# A nanobody against an HPF/RaiA family protein

The starting design is a nanobody that lies across the β-strands of an HPF/RaiA family ribosome-associated protein from a Gemmatimonadota bacterium. All structures and outcomes here are computed predictions, and none has been measured.

Target: MIPTRITAHGCEISSTVRTQAEGLAQRWPRFDPAVMEVSFVFGMEGRDHTSEAIVSRRRRQAVVASGQGPDFRVALDDLDCHMRRILRKDRQKRKDYRNS

Starting nanobody: QVQLQESGGGLVQAGGSLRLSCAKSGRTDGIETMGWFRQAPGKEREFVAAILLNNGITNYADSVKGRFTILRDKGMNTAYLQMNSLEPEDTAVYYCAAKRRLGLGPFGFAFWGQGTQVTVSS

The two are predicted to dock like this:
Amino acid sequence: MIPTRITAHGCEISSTVRTQAEGLAQRWPRFDPAVMEVSFVFGMEGRDHTSEAIVSRRRRQAVVASGQGPDFRVALDDLDCHMRRILRKDRQKRKDYRNS
Amino acid sequence: QVQLQESGGGLVQAGGSLRLSCAKSGRTDGIETMGWFRQAPGKEREFVAAILLNNGITNYADSVKGRFTILRDKGMNTAYLQMNSLEPEDTAVYYCAAKRRLGLGPFGFAFWGQGTQVTVSS
């Protein structure tokens, strides 16, 4: 299982949201098997609920994505969308031989 | 009270480069993240880049990835934004920002500089 850390700033995270975050961390390696560890950060920006993930990878730079929404479930869905796009795009660049 | 002072803005031709600097001073204990935002006329402020001061992990907006590099100095009092391959769309006021909370996303920045103008001509 991928080690997962959850930090909250000025807010509390329900067990449902925690389970959703942990589930994402176990699914992201399907897009990049180098994923080693995921750190989630939750917070509030005015009325917006925010989420961020820092994804540590073996022998590669960390990947960071964020999301926001009217609640933490939506914020995590938004984060997941951005994270998957970044991981797919990063894999394509490595295959293009012009990655430097 | 944290003070942020930007420098290095100016006029540059498309394809050119600039380096922005931001020094933090005052009660800077606990500042974990420094970053850059920008605001073009008539548009909302947008995230550009951030760096964790202790370990150097970075995050970039998609629009600048590969062209801009955020750096920190050894003393961790200064962040830099190296901007290469500048395009007219990069024209904006660039703001240095800092926060005491962990994270590299665009959220939670509490301290802001006054901004420095970057203008990229065709």
């Amino acid at each position: 299982m991928i080690p997962t850390r959850i930090t909250a700033h000025g807010c509390e995270i329900s067990s449902t949201v925690r389970t959703q975050a942990e589930g994402l961390a176990q699914r992201w390696p399907r897009f990049d098997p180098a994923v080693m560890e995921v750190s989630f950060v939750f917070g509030m920006e005015g009325r917006d609920h925010t989420s961020e993930a820092i994804v540590s990878r073996r022998r590669r730079q960390a990947v960071v994505a964020s999301g926001q929404g009217p609640d933490f479930r939506v914020a995590l869905d938004d984060l997941d969308c951005h994270m998957r796009r970044i991981l797919r795009k990063d894999r394509q660049k490595r295959k293009d031989y012009r990655n430097s | 009270q944290v003070q942020l002072q930007e420098s290095g803005g100016g006029l540059v031709q498309a394809g050119g480069s600039l380096r922005l600097s931001c020094a933090k001073s005052g009660r800077t204990d606990g500042i974990e993240t420094m970053g850059w935002f920008r605001q073009a006329p008539g548009k909302e402020r947008e995230f550009v880049a951030a760096i964790l001061l202790n370990n150097g992990i970075t995050n970039y907006a998609d629009s600048v990835k590969g062209r801009f590099t955020i750096l920190r100095d050894k003393g961790m009092n200064t962040a830099y934004l190296q901007m290469n391959s500048l395009e007219p769309e990069d024209t904006a006021v660039y703001y240095c920002a800092a926060k005491r909370r962990l994270g590299l996303g665009p959220f939670g920045f509490a301290f802001w500089g006054q901004g420095t103008q970057v203008t990229v001509s065709s």

Numbering is sequential along each chain, and edits are always to the nanobody. In its CDR3, the backbones of Leu104 and Gly105 hydrogen-bond to target Glu52, and that of Gly108 to target Glu45. Arg101 rests against target His9, Leu104 against Val64, and Phe107 against Glu45, Thr50 and Gln68. From CDR2, Ile57 reaches target Ala62 and Asn59 meets Val64. Each round is compared with the current lead, initially this design.

## CDR2 and the middle of CDR3

In round 1, L52M+G105H ranks worse. Leu52 only grazes target Ile54 in the lead, while Gly105 bonds to Glu52. The variant cannot be placed reliably, so crowding by the histidine ring is only a possibility.

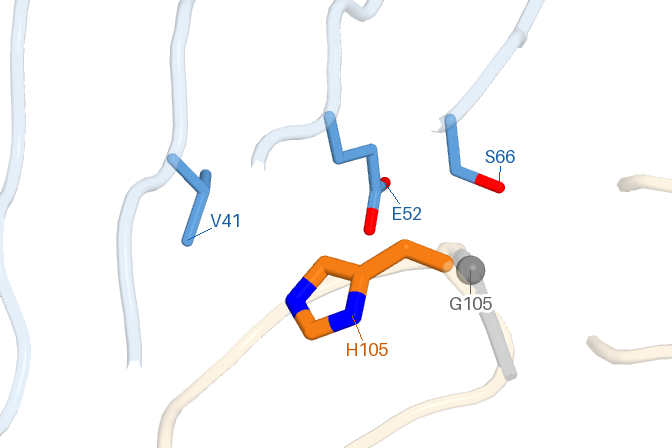
G105H laid onto the earlier pose near Val41, Glu52 and Ser66, with the old side chain gray, the new orange and target residues blue. Only one of the repeated predictions is pictured each time, with dashes for its possible hydrogen bonds; the discussion ignores those that don't recur across predictions.

Round 2, I57W+F107R, is a large predicted loss, with no dependable pose. Tryptophan adds bulk where Ile57 meets target Ala62. Arginine might seem suited to target Glu45, but it replaces a flat ring that also covers Thr50 and Gln68.

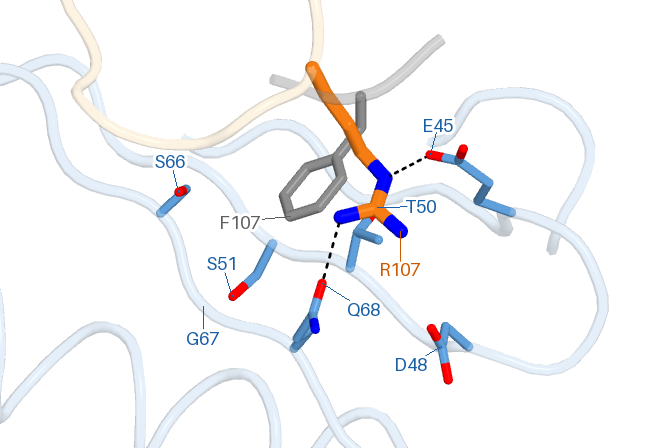
F107R among target Glu45, Thr50, Ser66 and Gln68.

With L104P+G105P in round 3, the modelled interface deteriorates sharply, and the pose is uncertain. Both original residues bond to target Glu52 through their backbones. Proline lacks an amide hydrogen and restricts the chain, which plausibly disrupts that arrangement.

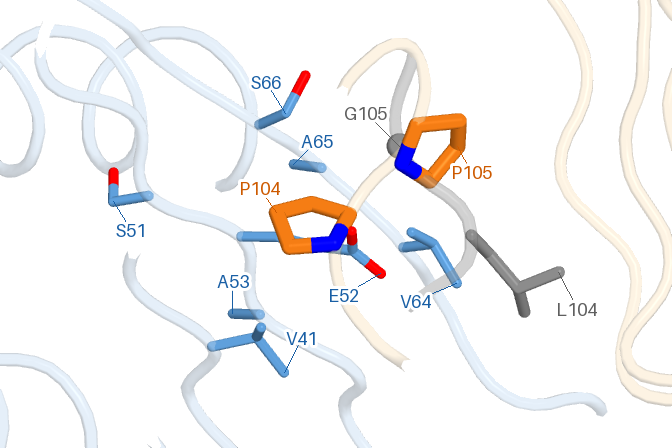
L104P+G105P laid onto the earlier pose near target Glu52 and Val64.

Round 4 tries L104F+F107R, and predicted affinity is lower. A rigid ring replaces the leucine against target Val64, and the ring over Thr50 again gives way to arginine. Without a trustworthy pose, the two effects cannot be separated.

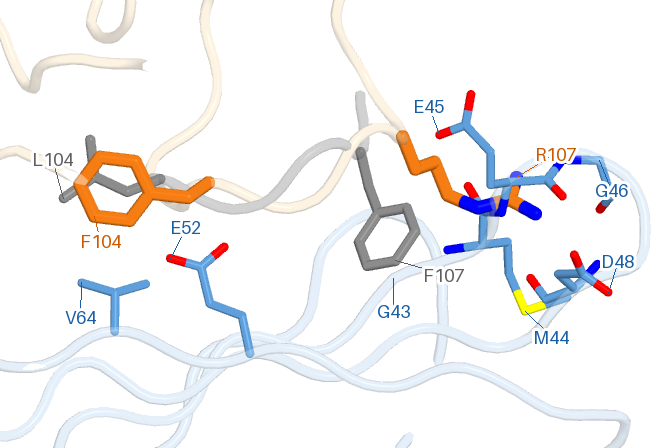
L104F+F107R laid onto the earlier pose near target Glu45, Glu52 and Val64.

G103K+G105Y, in round 5, ranks far worse and yields no settled placement. Gly103 skims target Glu52 and Gly105 bonds to it. Large side chains at both may crowd the loop or restrict its bend, whatever attraction lysine offers the glutamate.

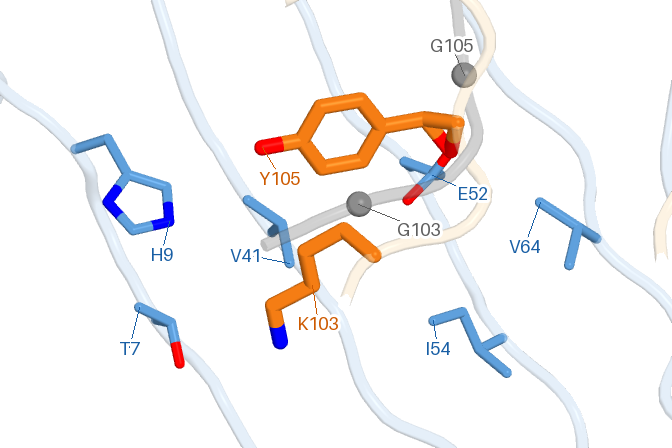
G103K+G105Y near target Val41, Glu52 and Ile54.

Round 6, I57M+N59D, is predicted to be strongly deleterious. It alters the CDR2 contacts with target Ala62 and Val64, and no convincing pose emerges. A charged aspartate beside nonpolar valine is one possible cost.

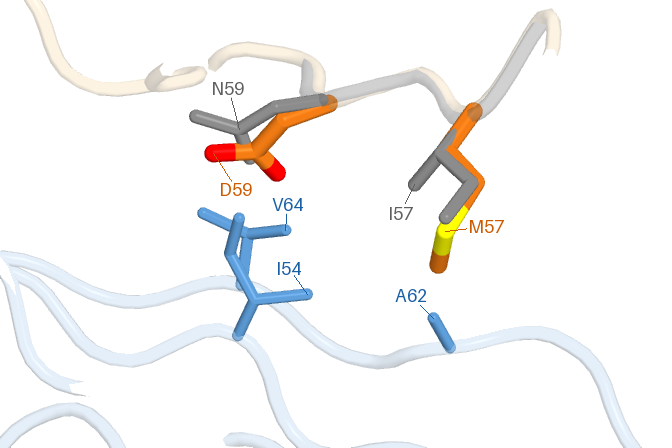
I57M+N59D laid onto the earlier pose near target Ile54, Ala62 and Val64.

## From target His9 to Glu52

Round 7, R101H+L102I, ranks far better and becomes the current lead. His101 keeps arginine's contact with target His9, and Ile102 settles against Val41, which leucine only brushed. Unedited Leu104 also gains contact with target Ile54. Closer nonpolar packing may contribute, though the edits share the credit.

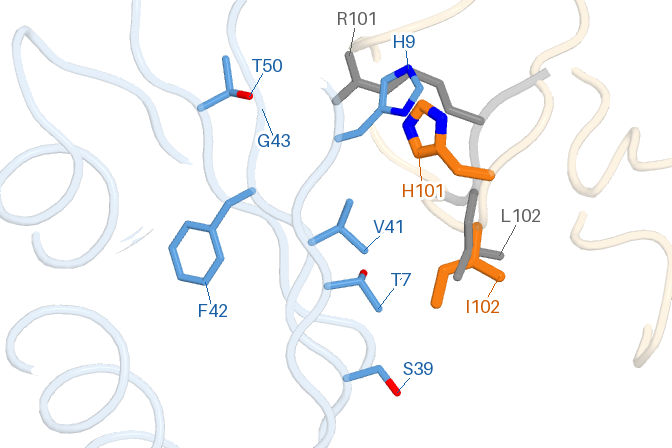
R101H+L102I near target His9 and Val41.

For G103S+L104I in round 8, predicted affinity is much lower, and the pose is unresolved. In the lead, Gly103 passes close to target Val41, Glu52 and Ile54, and Leu104 spans Ile54 and Val64. Adding a side chain to one and moving the branch of the other may spoil a close fit.

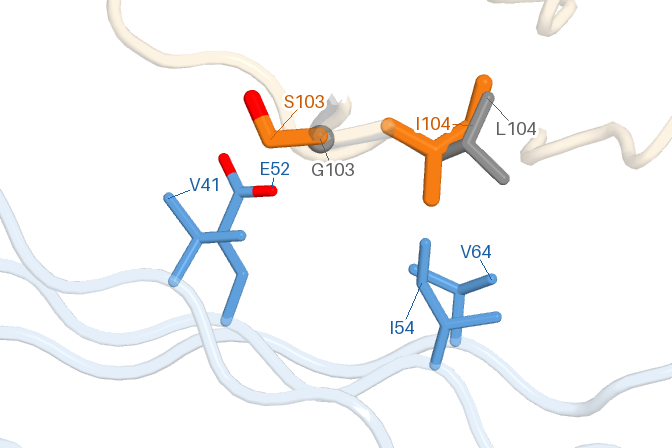
G103S+L104I near target Val41, Glu52, Ile54 and Val64.

The modelled interface improves in round 9 with G30S+G105A, and both edits carry forward. Ala105 keeps the backbone bond to target Glu52 and now also nestles against that residue, although Ile102 loses its contact with Val41. Position 30, in CDR1, makes no lasting contact before or after, so alanine's methyl group is the likelier contributor.

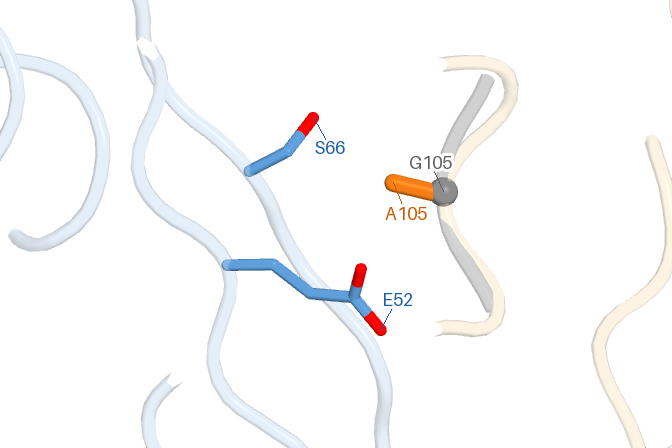
G105A beside target Glu52 and Ser66.

## Around target Ile54, Val64 and Glu45

Round 10, L52M+N59S, is a predicted loss. Met52 makes fuller contact with target Ile54, but the shorter Ser59 no longer holds Val64. The pose shifts, taking Leu104 off Ile54 and Phe107 off Ser66 and Gln68, both of which it touches in the lead. The local gain apparently fails to repay these losses.

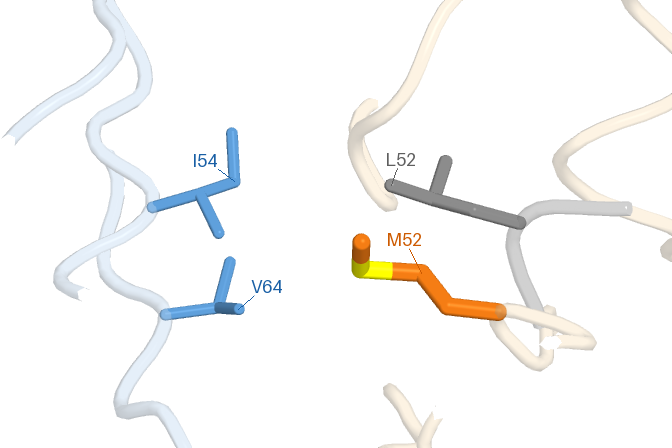
L52M near target Ile54 and Val64.

L104V+G108N ranks worse in round 11. Val104 retains target Glu52 and Val64 but falls short of Ile54, and Asn59 loses Val64. Asn108 keeps the backbone bond to target Glu45 and adds a hydrogen bond to the backbone of Met44. Thinner hydrophobic packing seems to outweigh that addition.

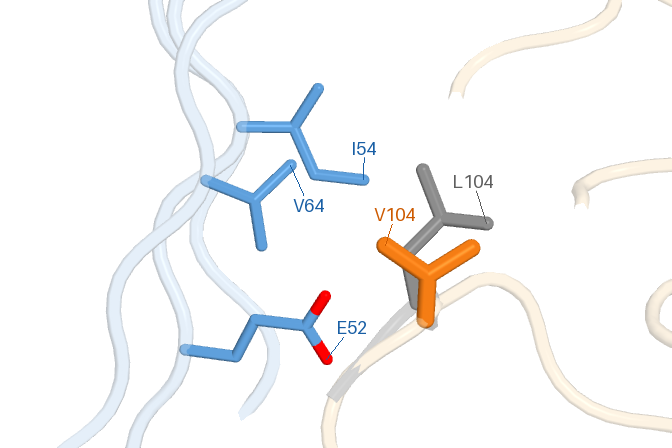
L104V near target Glu52, Ile54 and Val64.

In round 12, H101Y+F107W is predicted to be about neutral, and the lead stands. Tyr101 touches target Val41 as well as His9, while Trp107 keeps Glu45, Thr50 and Ser66 but gives up Gln68. Either both larger rings are tolerated or their effects cancel.

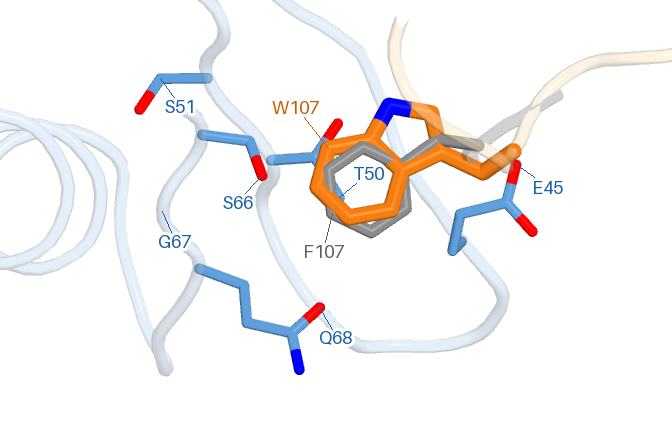
F107W among target Glu45, Thr50, Ser66 and Gln68.

## The flanking loops and CDR3

Predicted affinity is lower for round 13, E32K+H101R. Position 32 has no stable target contact with either charge, and Arg101 still meets target His9, so the contacts do not explain the result. Together with round 7, it suggests that histidine suits position 101 better than arginine, although neither round isolates that edit.

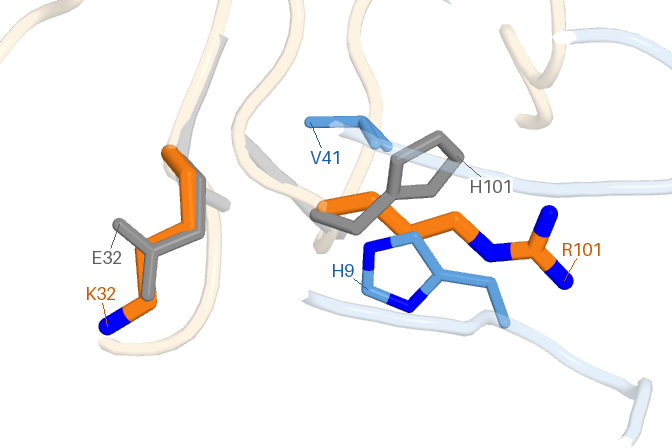
E32K+H101R, with target His9 and Val41.

Round 14, L52P+N59G, ranks far worse and has no reliable pose. Glycine removes the side chain that meets target Val64. Leu52 hardly touches the target, but proline there could distort CDR2.

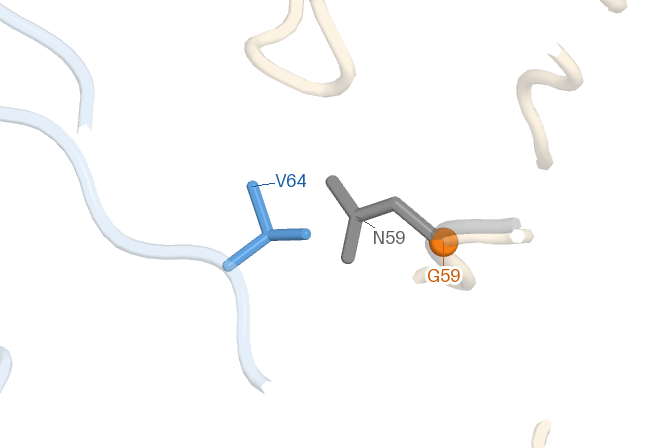
N59G laid onto the earlier pose beside target Val64.

A large predicted loss follows I57M+L104G in round 15, again without a clear placement. In the lead, both Ile57 and Leu104 lean on target Ile54. Glycine strips away the leucine's cover of Ile54 and Val64, and flexible methionine may be a poor substitute for isoleucine.

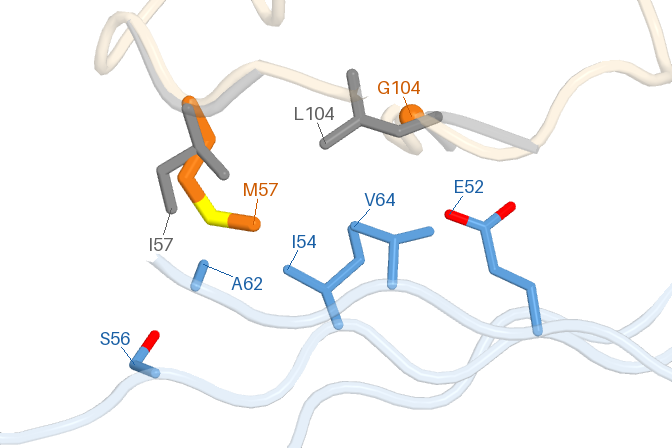
I57M+L104G laid onto the earlier pose near target Ile54, Ala62 and Val64.

T58I+G103F, in round 16, is predicted to be highly deleterious, leaving the pose in doubt. Thr58 only skims target Val64, and Gly103 skims Glu52 and Ile54. As in rounds 5 and 8, position 103 may need glycine's small size or flexibility.

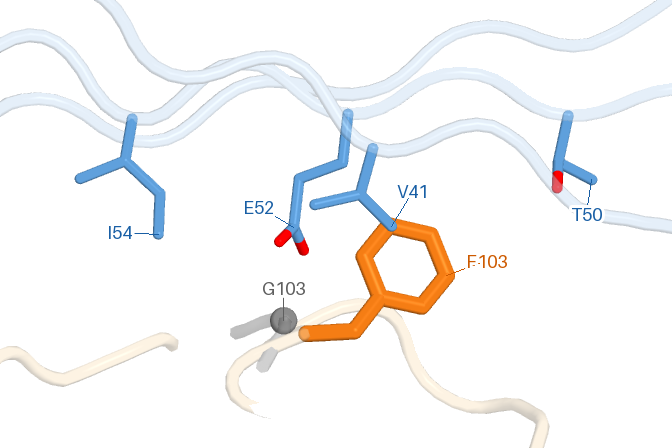
G103F near target Val41, Thr50, Glu52 and Ile54.

The modelled interface deteriorates markedly with H101S+A105M in round 17. Ser101 still touches target His9, and Met105 keeps Glu52 while extending to Val64, Ala65 and Ser66. However, Phe107 loses Ser66 and Gln68, and Gly108 loses its bond to Glu45. Methionine may wedge that end of the loop away, though losing the histidine ring could also matter.

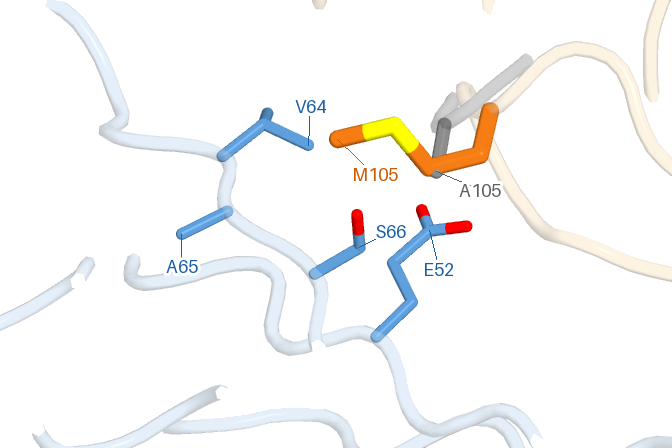
A105M near target Glu52, Val64, Ala65 and Ser66.

Round 18, R100D+G108R, is a predicted gain and becomes the current lead. Arg108 preserves the backbone bond to target Glu45, lies along Gly43, and hydrogen-bonds to Thr50 and the backbone of Met44. Its length and polar tip probably account for the gain. Position 100 makes no persistent contact either way, but an indirect effect of its charge reversal remains possible.

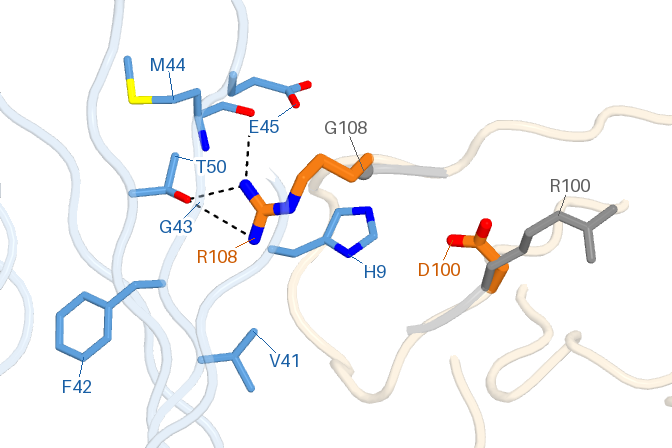
R100D+G108R near target Gly43, Met44, Glu45 and Thr50.

## What the target asks of a binder

The best design carries G30S+R100D+R101H+L102I+G105A+G108R. It ranks far better than the start, and its interface is predicted with confidence.

Final nanobody: QVQLQESGGGLVQAGGSLRLSCAKSGRTDSIETMGWFRQAPGKEREFVAAILLNNGITNYADSVKGRFTILRDKGMNTAYLQMNSLEPEDTAVYYCAAKDHIGLAPFRFAFWGQGTQVTVSS

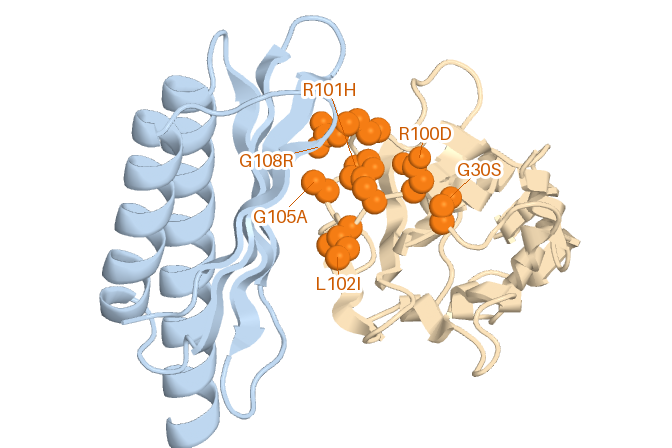
The final complex, with the target pale blue, the nanobody pale orange and side chains that differ from the start as orange spheres.

Because every round pairs edits, preferences at single positions are inferences. The predictions favor a CDR3 whose backbone bonds to target Glu52 from positions 104 and 105, and to Glu45 from 108. Around those anchors they favor glycine at 103, leucine at 104 to cover target Ile54 and Val64, and a small alanine at 105. Rings suit positions 101 and 107, with histidine against target His9 and phenylalanine across Glu45, Thr50, Ser66 and Gln68. Arginine at 108 supplies polar contacts to target Met44 and Thr50. In CDR2, they favor keeping Ile57 against target Ile54 and Ala62, and Asn59 against Val64.

They disfavor proline at the backbone anchors, any tested side chain at 103, any tested replacement of Leu104, bulk at 105, arginine at 107, and shortening or charging position 59. A new contact appears worthwhile only when the existing network largely survives it.